# A nanobody against an actinomycete acyl carrier protein

The target is an acyl carrier protein from Actinomycetes.

Target sequence: MPSPPSPDEFLTVLEDAYEAAKRIRRTIRMEDDIARGLGIDSLDAMELLLVLEQTYGAALIDAPAIADVETVGDLYDLLVPLTGPSP

Starting nanobody, numbered sequentially rather than by an antibody scheme: EVQLVESGGGLVQPGGSLTLSCAASGFTFRDYAMAWYRQAPGKKRELVAGIGPDGSTRYMDSVKGRFTISRDNAKNSVYLQMNSLRAEDTAVYYCATLAIVEEGGRNRIEGLWGQGTLVTVSS

The two are predicted to dock like this:
């Protein structure tokens, strides 16, 4: 039965997606600011969000709360309810 | 009001070609990255190609050398030229944009999607 990702699982997926988009491996932390802290533009953001949608089956780009996301932790908090608990 | 309208989908034989178009309105098109996504029935949505405001392009590995994304800022349009089409390219193709907007020391993400255009590759 699938379950929401742990913080560590989420960060690993995000780090892999970041490396694929930017061709640079870096450690990503929940407190990192997405645009300024990670140095991504809107095309990078679309790629990262799509990887998360594909990985977890969540419609992140369409979510109204996407407009409130500033940090990596904010993105994780948006993602978890969209995957739903799966006891 | 902001709109993205895709066109150019259809039925094509393997090895064939199609050109998809996406007309944008209601925003300053030249400032935004644009992308084509696709989703086949029962499959996850995937990024096919993207083009930045500076003209830089990105492609998923399976379409490199076959597909070309381009933009025409005078016509507020983005295009996807698809050559050497294969059955696995069958999907609904979506035009999309996503803006990261800095507001009072915060970053805000705005996403826009079209309704999609169906591409079927079948003999």
């Amino acid at each position: 039965m699938p379950s929401p990702p742990s913080p560590d699982e989420f960060l690993t997926v995000l780090e892999d997606a970041y490396e694929a988009a930017k061709r640079i491996r870096r450690t990503i932390r929940m407190e990192d600011d997405i645009a300024r802290g990670l140095g991504i533009d809107s095309l990078d953001a679309m790629e990262l969000l799509l990887v998360l949608e594909q990985t977890y089956g969540a419609a992140l780009i369409d979510a109204p709360a996407i407009a409130d996301v500033e940090t990596v932790g904010d993105l994780y908090d948006l993602l978890v309810p969209l995957t739903g608990p799966s006891p | 009001e902001v709109q993205l309208v895709e066109s150019g989908g259809g039925l094509v034989q393997p090895g064939g070609s199609l050109t998809l178009s996406c007309a944008a309105s209601g925003f300053t098109f030249r400032d935004y990255a644009m992308a084509w996504y696709r989703q086949a029935p029962g499959k996850k949505r995937e990024l096919v190609a993207g083009i930045g405001p500076d003209g830089s392009t990105r492609y998923m590995d399976s379409v490199k050398g076959r597909f070309t994304i381009s933009r025409d800022n005078a016509k507020n349009s983005v295009y996807l030229q698809m050559n050497s089409l294969r059955a696995e390219d069958t999907a609904v193709y979506y035009c999309a944009t996503l803006a990261i907007v800095e507001e009072g020391g915060r970053n805000r993400i705005e996403g826009l999607w079209g309704q999609g255009t169906l591409v079927t590759v079948s003999s």

All structures and outcomes here are computed predictions, and none has been confirmed by experiment.

## The CDR3 and CDR2 loops

The first candidate makes the swaps E103->V + N107->Y in the binder's CDR3. The starting design has no reliable placement on the target, so neither old residue has assignable contacts. The candidate ranks about the same and is set aside. Its placement is also unresolved.

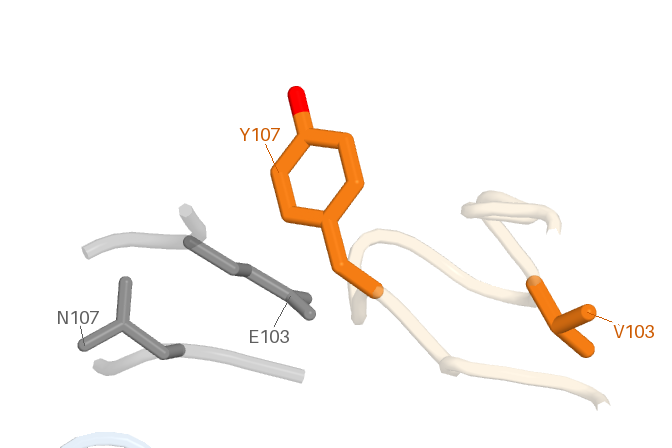
E103->V + N107->Y is shown with the old binder laid onto the new pose; close-ups use gray for old side chains, orange for new ones and blue for target residues, none of which is near enough to draw here. Only one of the repeated predictions is pictured each time, with dashes for its possible hydrogen bonds; the text follows the consensus of the predictions, so the two can differ.

G52->E adds a side chain in CDR2, where the glycine likewise has no defined partners. This candidate ranks far better and becomes the parent sequence. E52 rests against target D41 and L43. Its negative charge is close to that of D41, so the gain probably comes from packing or loop shape in spite of some repulsion.

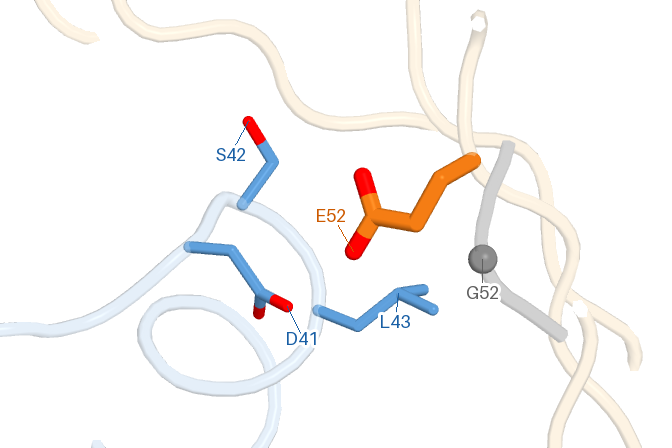
G52->E is shown with target D41, S42 and L43.

L98->K replaces a CDR3 leucine that lies against target S42 and M46. It ranks far worse, and L98 stays. The binder no longer docks convincingly, plausibly because a charged amine is a poor substitute for a nonpolar side chain beside methionine.

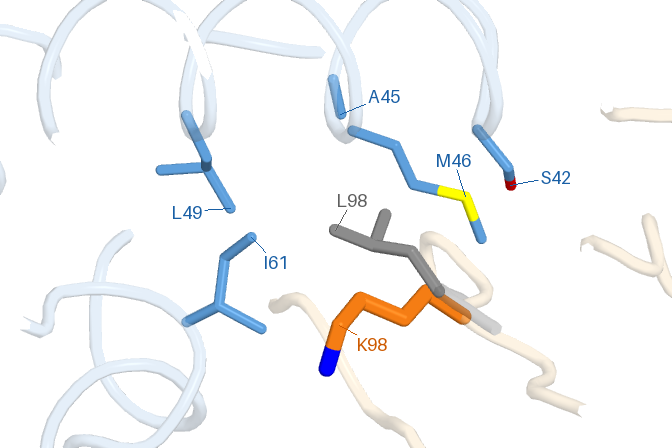
L98->K is shown with target S42, A45, M46, L49 and I61.

E52->G + N107->I removes the glutamate beside target D41 and L43 and replaces an asparagine that touches target A35. The pair ranks far worse and is dropped. No dependable pose remains. Losing E52 is the likely cause, given its earlier effect, although I107 is not tested alone.

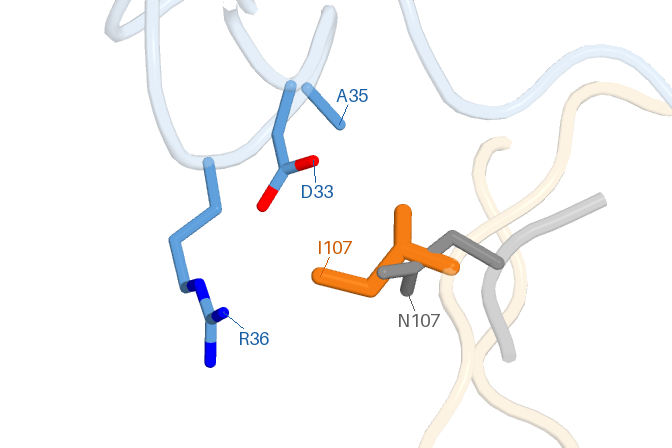
N107->I is shown with target D33, A35 and R36.

## Along CDR3

R106->K changes an arginine that contacts target E70 and forms a salt bridge with it. The ranking is essentially unchanged, and the parent sequence keeps R106. Lysine makes the same contacts, suggesting that either positive side chain serves.

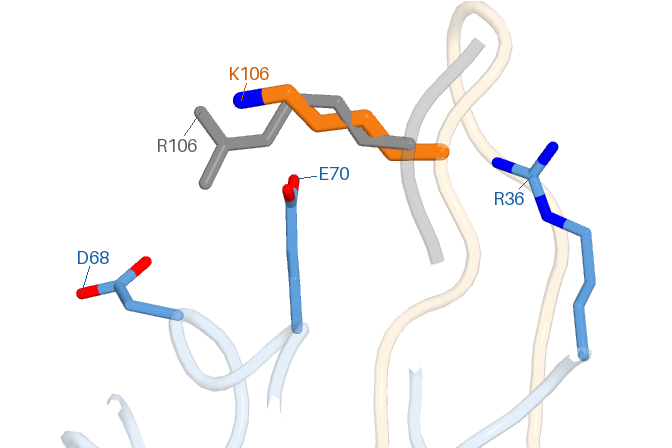
R106->K is shown with target R36, D68 and E70.

L98->Y + A99->N alters the leucine on target S42 and M46 and an alanine that only grazes S42. The candidate ranks far worse and is discarded. Its position on the target becomes uncertain. Both new side chains are larger and more polar, so crowding is plausible, but either could be responsible.

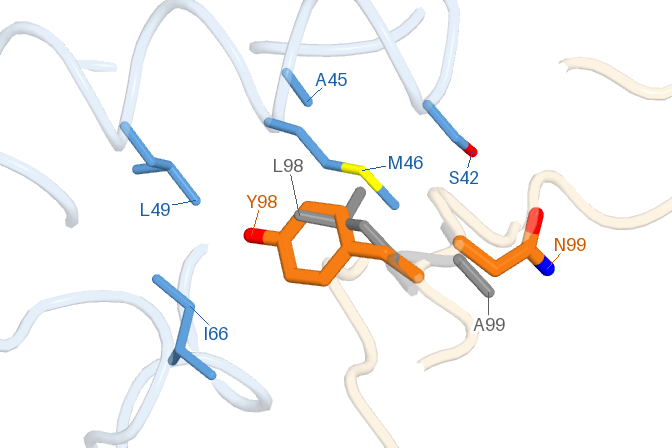
L98->Y + A99->N is shown with target S42, A45, M46, L49 and I66.

N107->Y + E110->H replaces the asparagine on target A35 and a glutamate with no consistent target partner. Ranking better, this candidate becomes the parent sequence. Y107 reaches both target A35 and R36, and H110 brushes target A67, while the backbone of binder G105 loses a hydrogen bond to R36. The broader aromatic contact may help, as may removing a negative charge near an acidic target, but the two swaps cannot be separated.

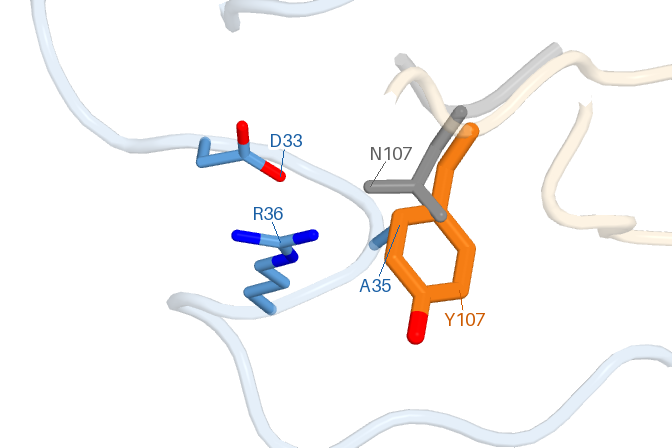
N107->Y is shown with target D33, A35 and R36.

G111->D puts an acid where glycine lightly touches target I61 and D62. It ranks far worse, so glycine is retained. The binder loses its defined placement, perhaps because the position has little room, with repulsion from D62 a possible added cost.

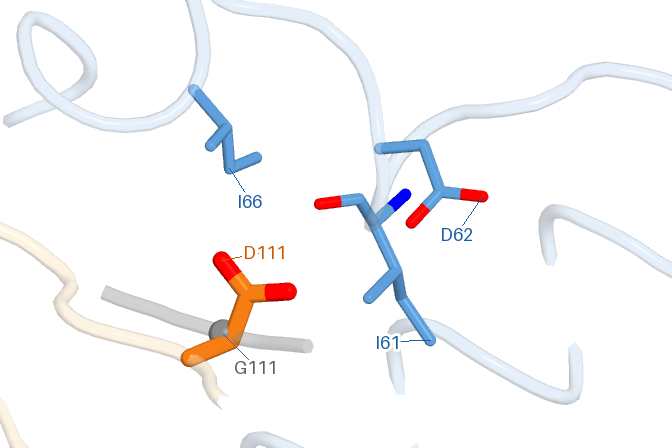
G111->D is shown with target I61, D62 and I66.

## Position 58 in CDR2

R58->V replaces an arginine that forms salt bridges with target D41 and D44 and leans on target L43. The candidate ranks worse and is not kept. Valine only skims L43, and binder I100 loses contact with target A35. The missing charge pairing is the likeliest explanation.

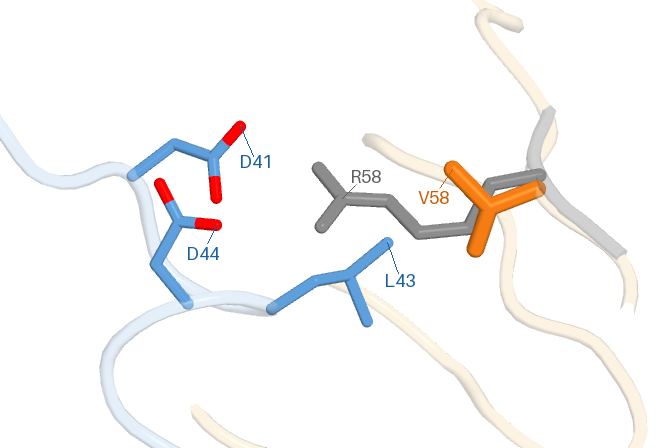
R58->V is shown with target D41, L43 and D44.

R58->S exchanges that same salt-bridging arginine for a small polar residue. This ranks far worse than the parent sequence, and R58 stays. Serine has no lasting target contact. Binder E52 also loses its packing against target D41 and its hydrogen bond to the L43 backbone, and binder R106 loses its bridge to target E70. Arginine thus appears to help seat the wider interface.

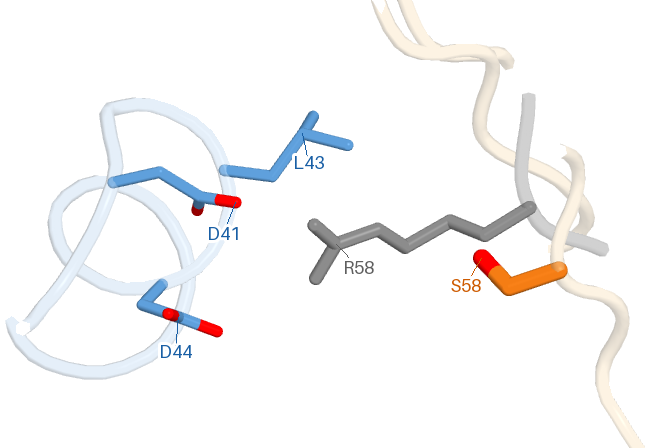
R58->S is shown with target D41, L43 and D44.

## The two flanks of CDR3

I100->L + I109->D changes isoleucines that sit on target A35 and I66, respectively. The result ranks far worse, and both isoleucines remain. In a shifted pose, L100 contacts target A35, S42 and A45, while D109 hardly reaches target I66 and A67. Binder Y107 moves from target A35 to I66 and V69, and binder Y37 and L98 lose their packing against target E47 and S42, respectively. An acid facing nonpolar I66 is a plausible cause, though L100 may contribute.

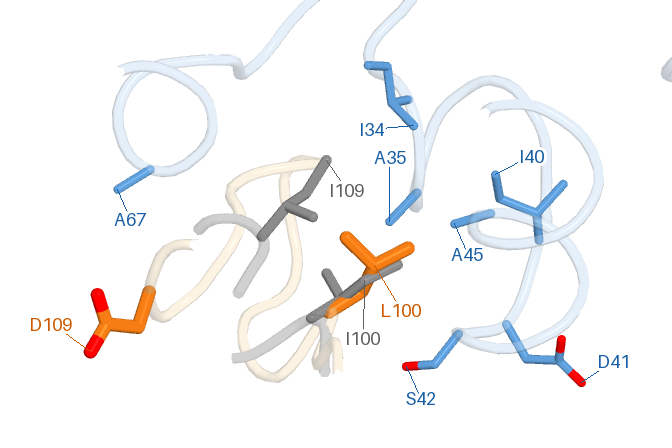
I100->L + I109->D is shown with target residues including A35, S42, A45 and A67.

A99->G removes the methyl group from a residue in marginal contact with target S42. It ranks better and is carried into the parent sequence. Glycine touches S42 just as faintly, so the contacts do not explain the gain.

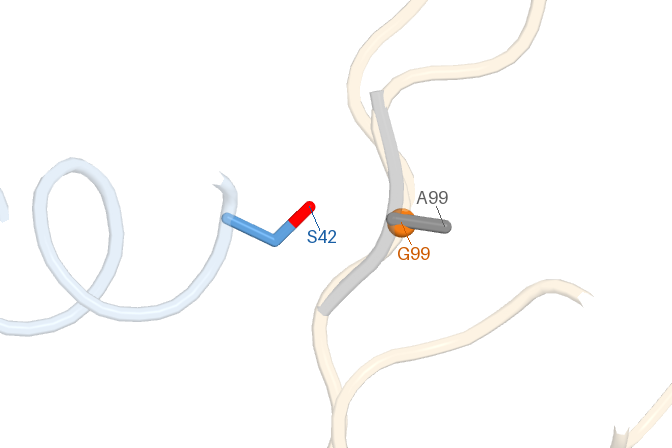
A99->G is shown with target S42.

Y107->T + G111->L replaces the tyrosine on target A35 and R36 and the glycine grazing target I61 and D62. Together they rank far worse, and neither is adopted. T107 keeps only A35, while L111 presses against target M46 and I61. Packing is lost between binder Y37 and target E47, binder I109 and target I66, and binder W113 and target D62. Bulk at 111 may displace these neighbors, but losing the aromatic ring could also matter.

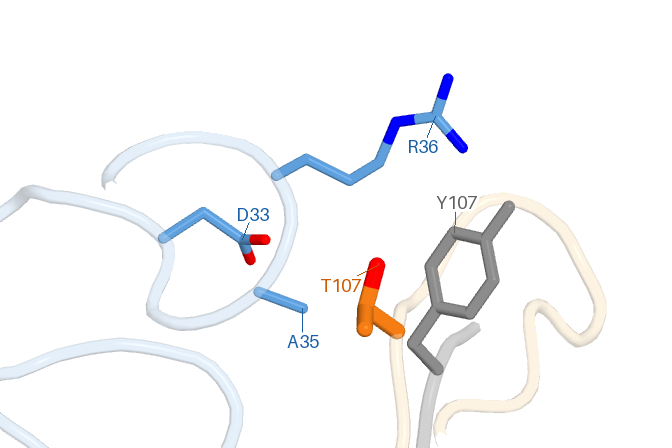
Y107->T is shown with target D33, A35 and R36.

## CDR1 and the C-terminal side of CDR3

F29->S changes a CDR1 phenylalanine that makes no regular contact with the target. The candidate ranks about level with the parent sequence, which keeps F29. Serine finds no steady partner either, consistent with a position outside the interface.

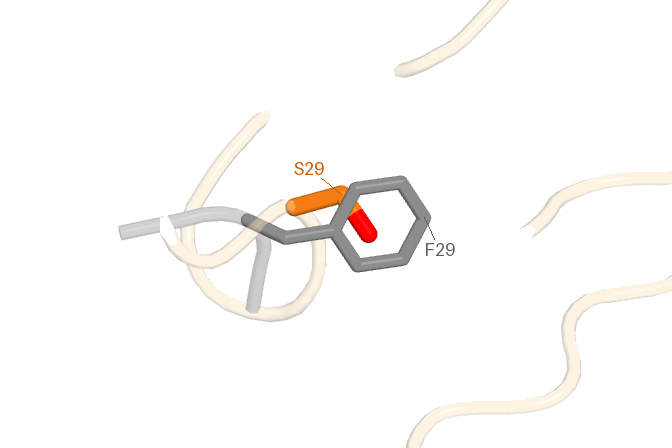
F29->S is shown with no target residue near enough to draw.

G111->V places a branched side chain where glycine just meets target I61 and D62. It ranks far worse and is left behind. Valine packs against I61, and hydrogen bonds appear elsewhere. However, binder Y37 loses both its hydrogen bond and its packing with target E47, and binder A96 leaves target M46. The added bulk seems to change how the binder sits.

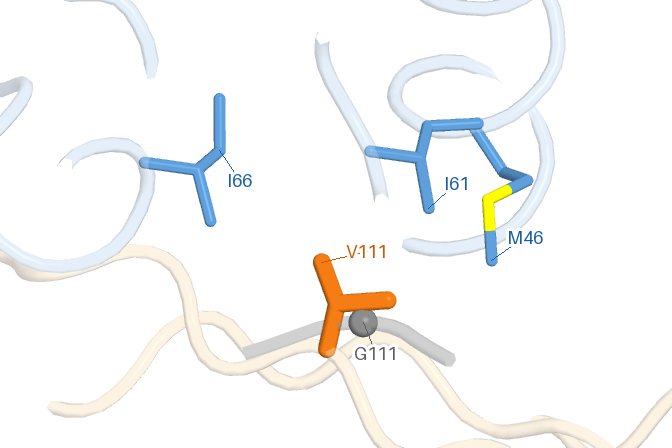
G111->V is shown with target M46, I61 and I66.

G111->S gives that same glycine, beside target I61 and D62, a small polar side chain. This candidate also ranks far worse, and G111 stays. Serine hydrogen-bonds to the I61 backbone and binder R58 gains a salt bridge to target E47, yet binder Y37 loses its contacts with target M46 and E47. Since aspartate, valine and serine all fare badly, the position probably needs glycine's small size or backbone freedom.

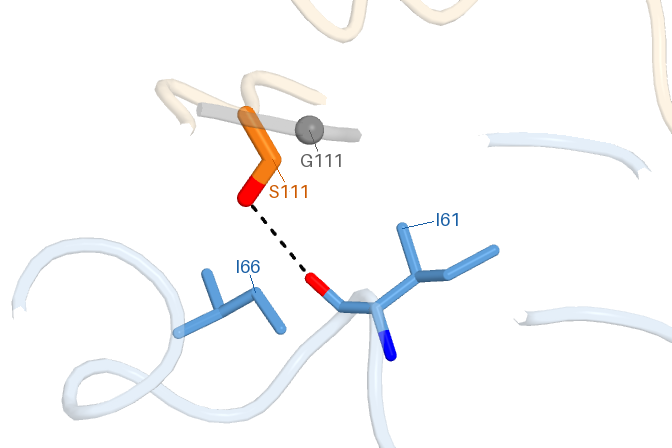
G111->S is shown with target I61 and I66.

A33->R + R108->T changes two loops. In CDR1, A33 sits against target L43. In CDR3, R108 lies on target A67, hydrogen-bonds to its backbone and forms a salt bridge with target D68. The pair ranks far worse and is not carried forward. No trustworthy pose emerges, which could reflect crowding at L43, the loss of R108's contacts, or both.

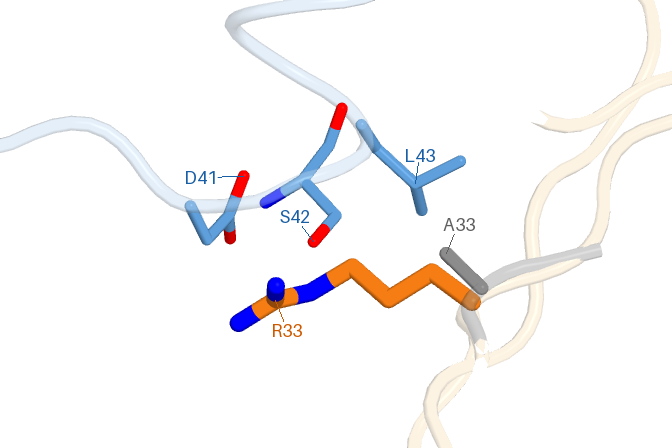
A33->R is shown with target D41, S42 and L43, with the variant laid onto the earlier design's pose.

## The whole interface

The best design carries G52->E + A99->G + N107->Y + E110->H. It ranks far better than the start, and its interface is predicted with moderate confidence.

Final sequence: EVQLVESGGGLVQPGGSLTLSCAASGFTFRDYAMAWYRQAPGKKRELVAGIEPDGSTRYMDSVKGRFTISRDNAKNSVYLQMNSLRAEDTAVYYCATLGIVEEGGRYRIHGLWGQGTLVTVSS

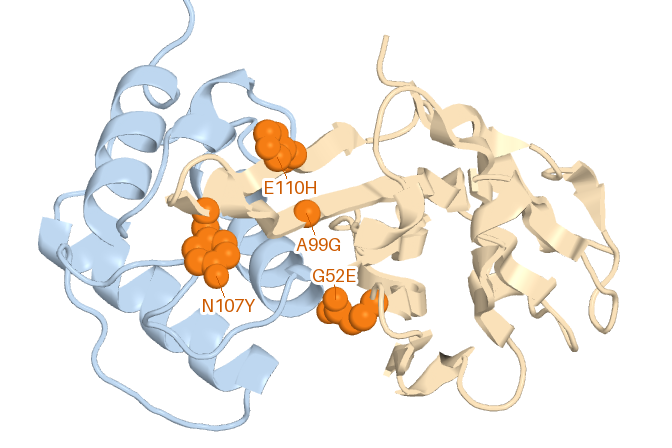
The final complex is shown with the target pale blue, the binder pale orange and the side chains that differ from the start as orange spheres.

Around target D41, L43 and D44, the predictions favor binder E52 for packing and a hydrogen bond to the L43 backbone, and R58 for pairing with the acids. Small binder A33 also rests on L43. At target S42 and M46 they favor nonpolar binder L98, followed by glycine at 99. The framework contributes too: binder Y37 covers target M46, E47 and L50, and binder W113 covers target L50, I61 and D62, though neither is varied.

In the rest of CDR3, either arginine or lysine at 106 pairs with target E70. The favored design also sets nonpolar I100 on target A35, aromatic Y107 on target A35 and R36, positive R108 against target D68 and nonpolar I109 on target I66. These preferences, like that for H110, rest only on combined swaps.

The predictions argue against glycine at binder position 52, short neutral residues at 58, lysine at 98 and every side chain tried at 111. They also caution against gaining local contacts at the expense of binder Y37's hold on target E47.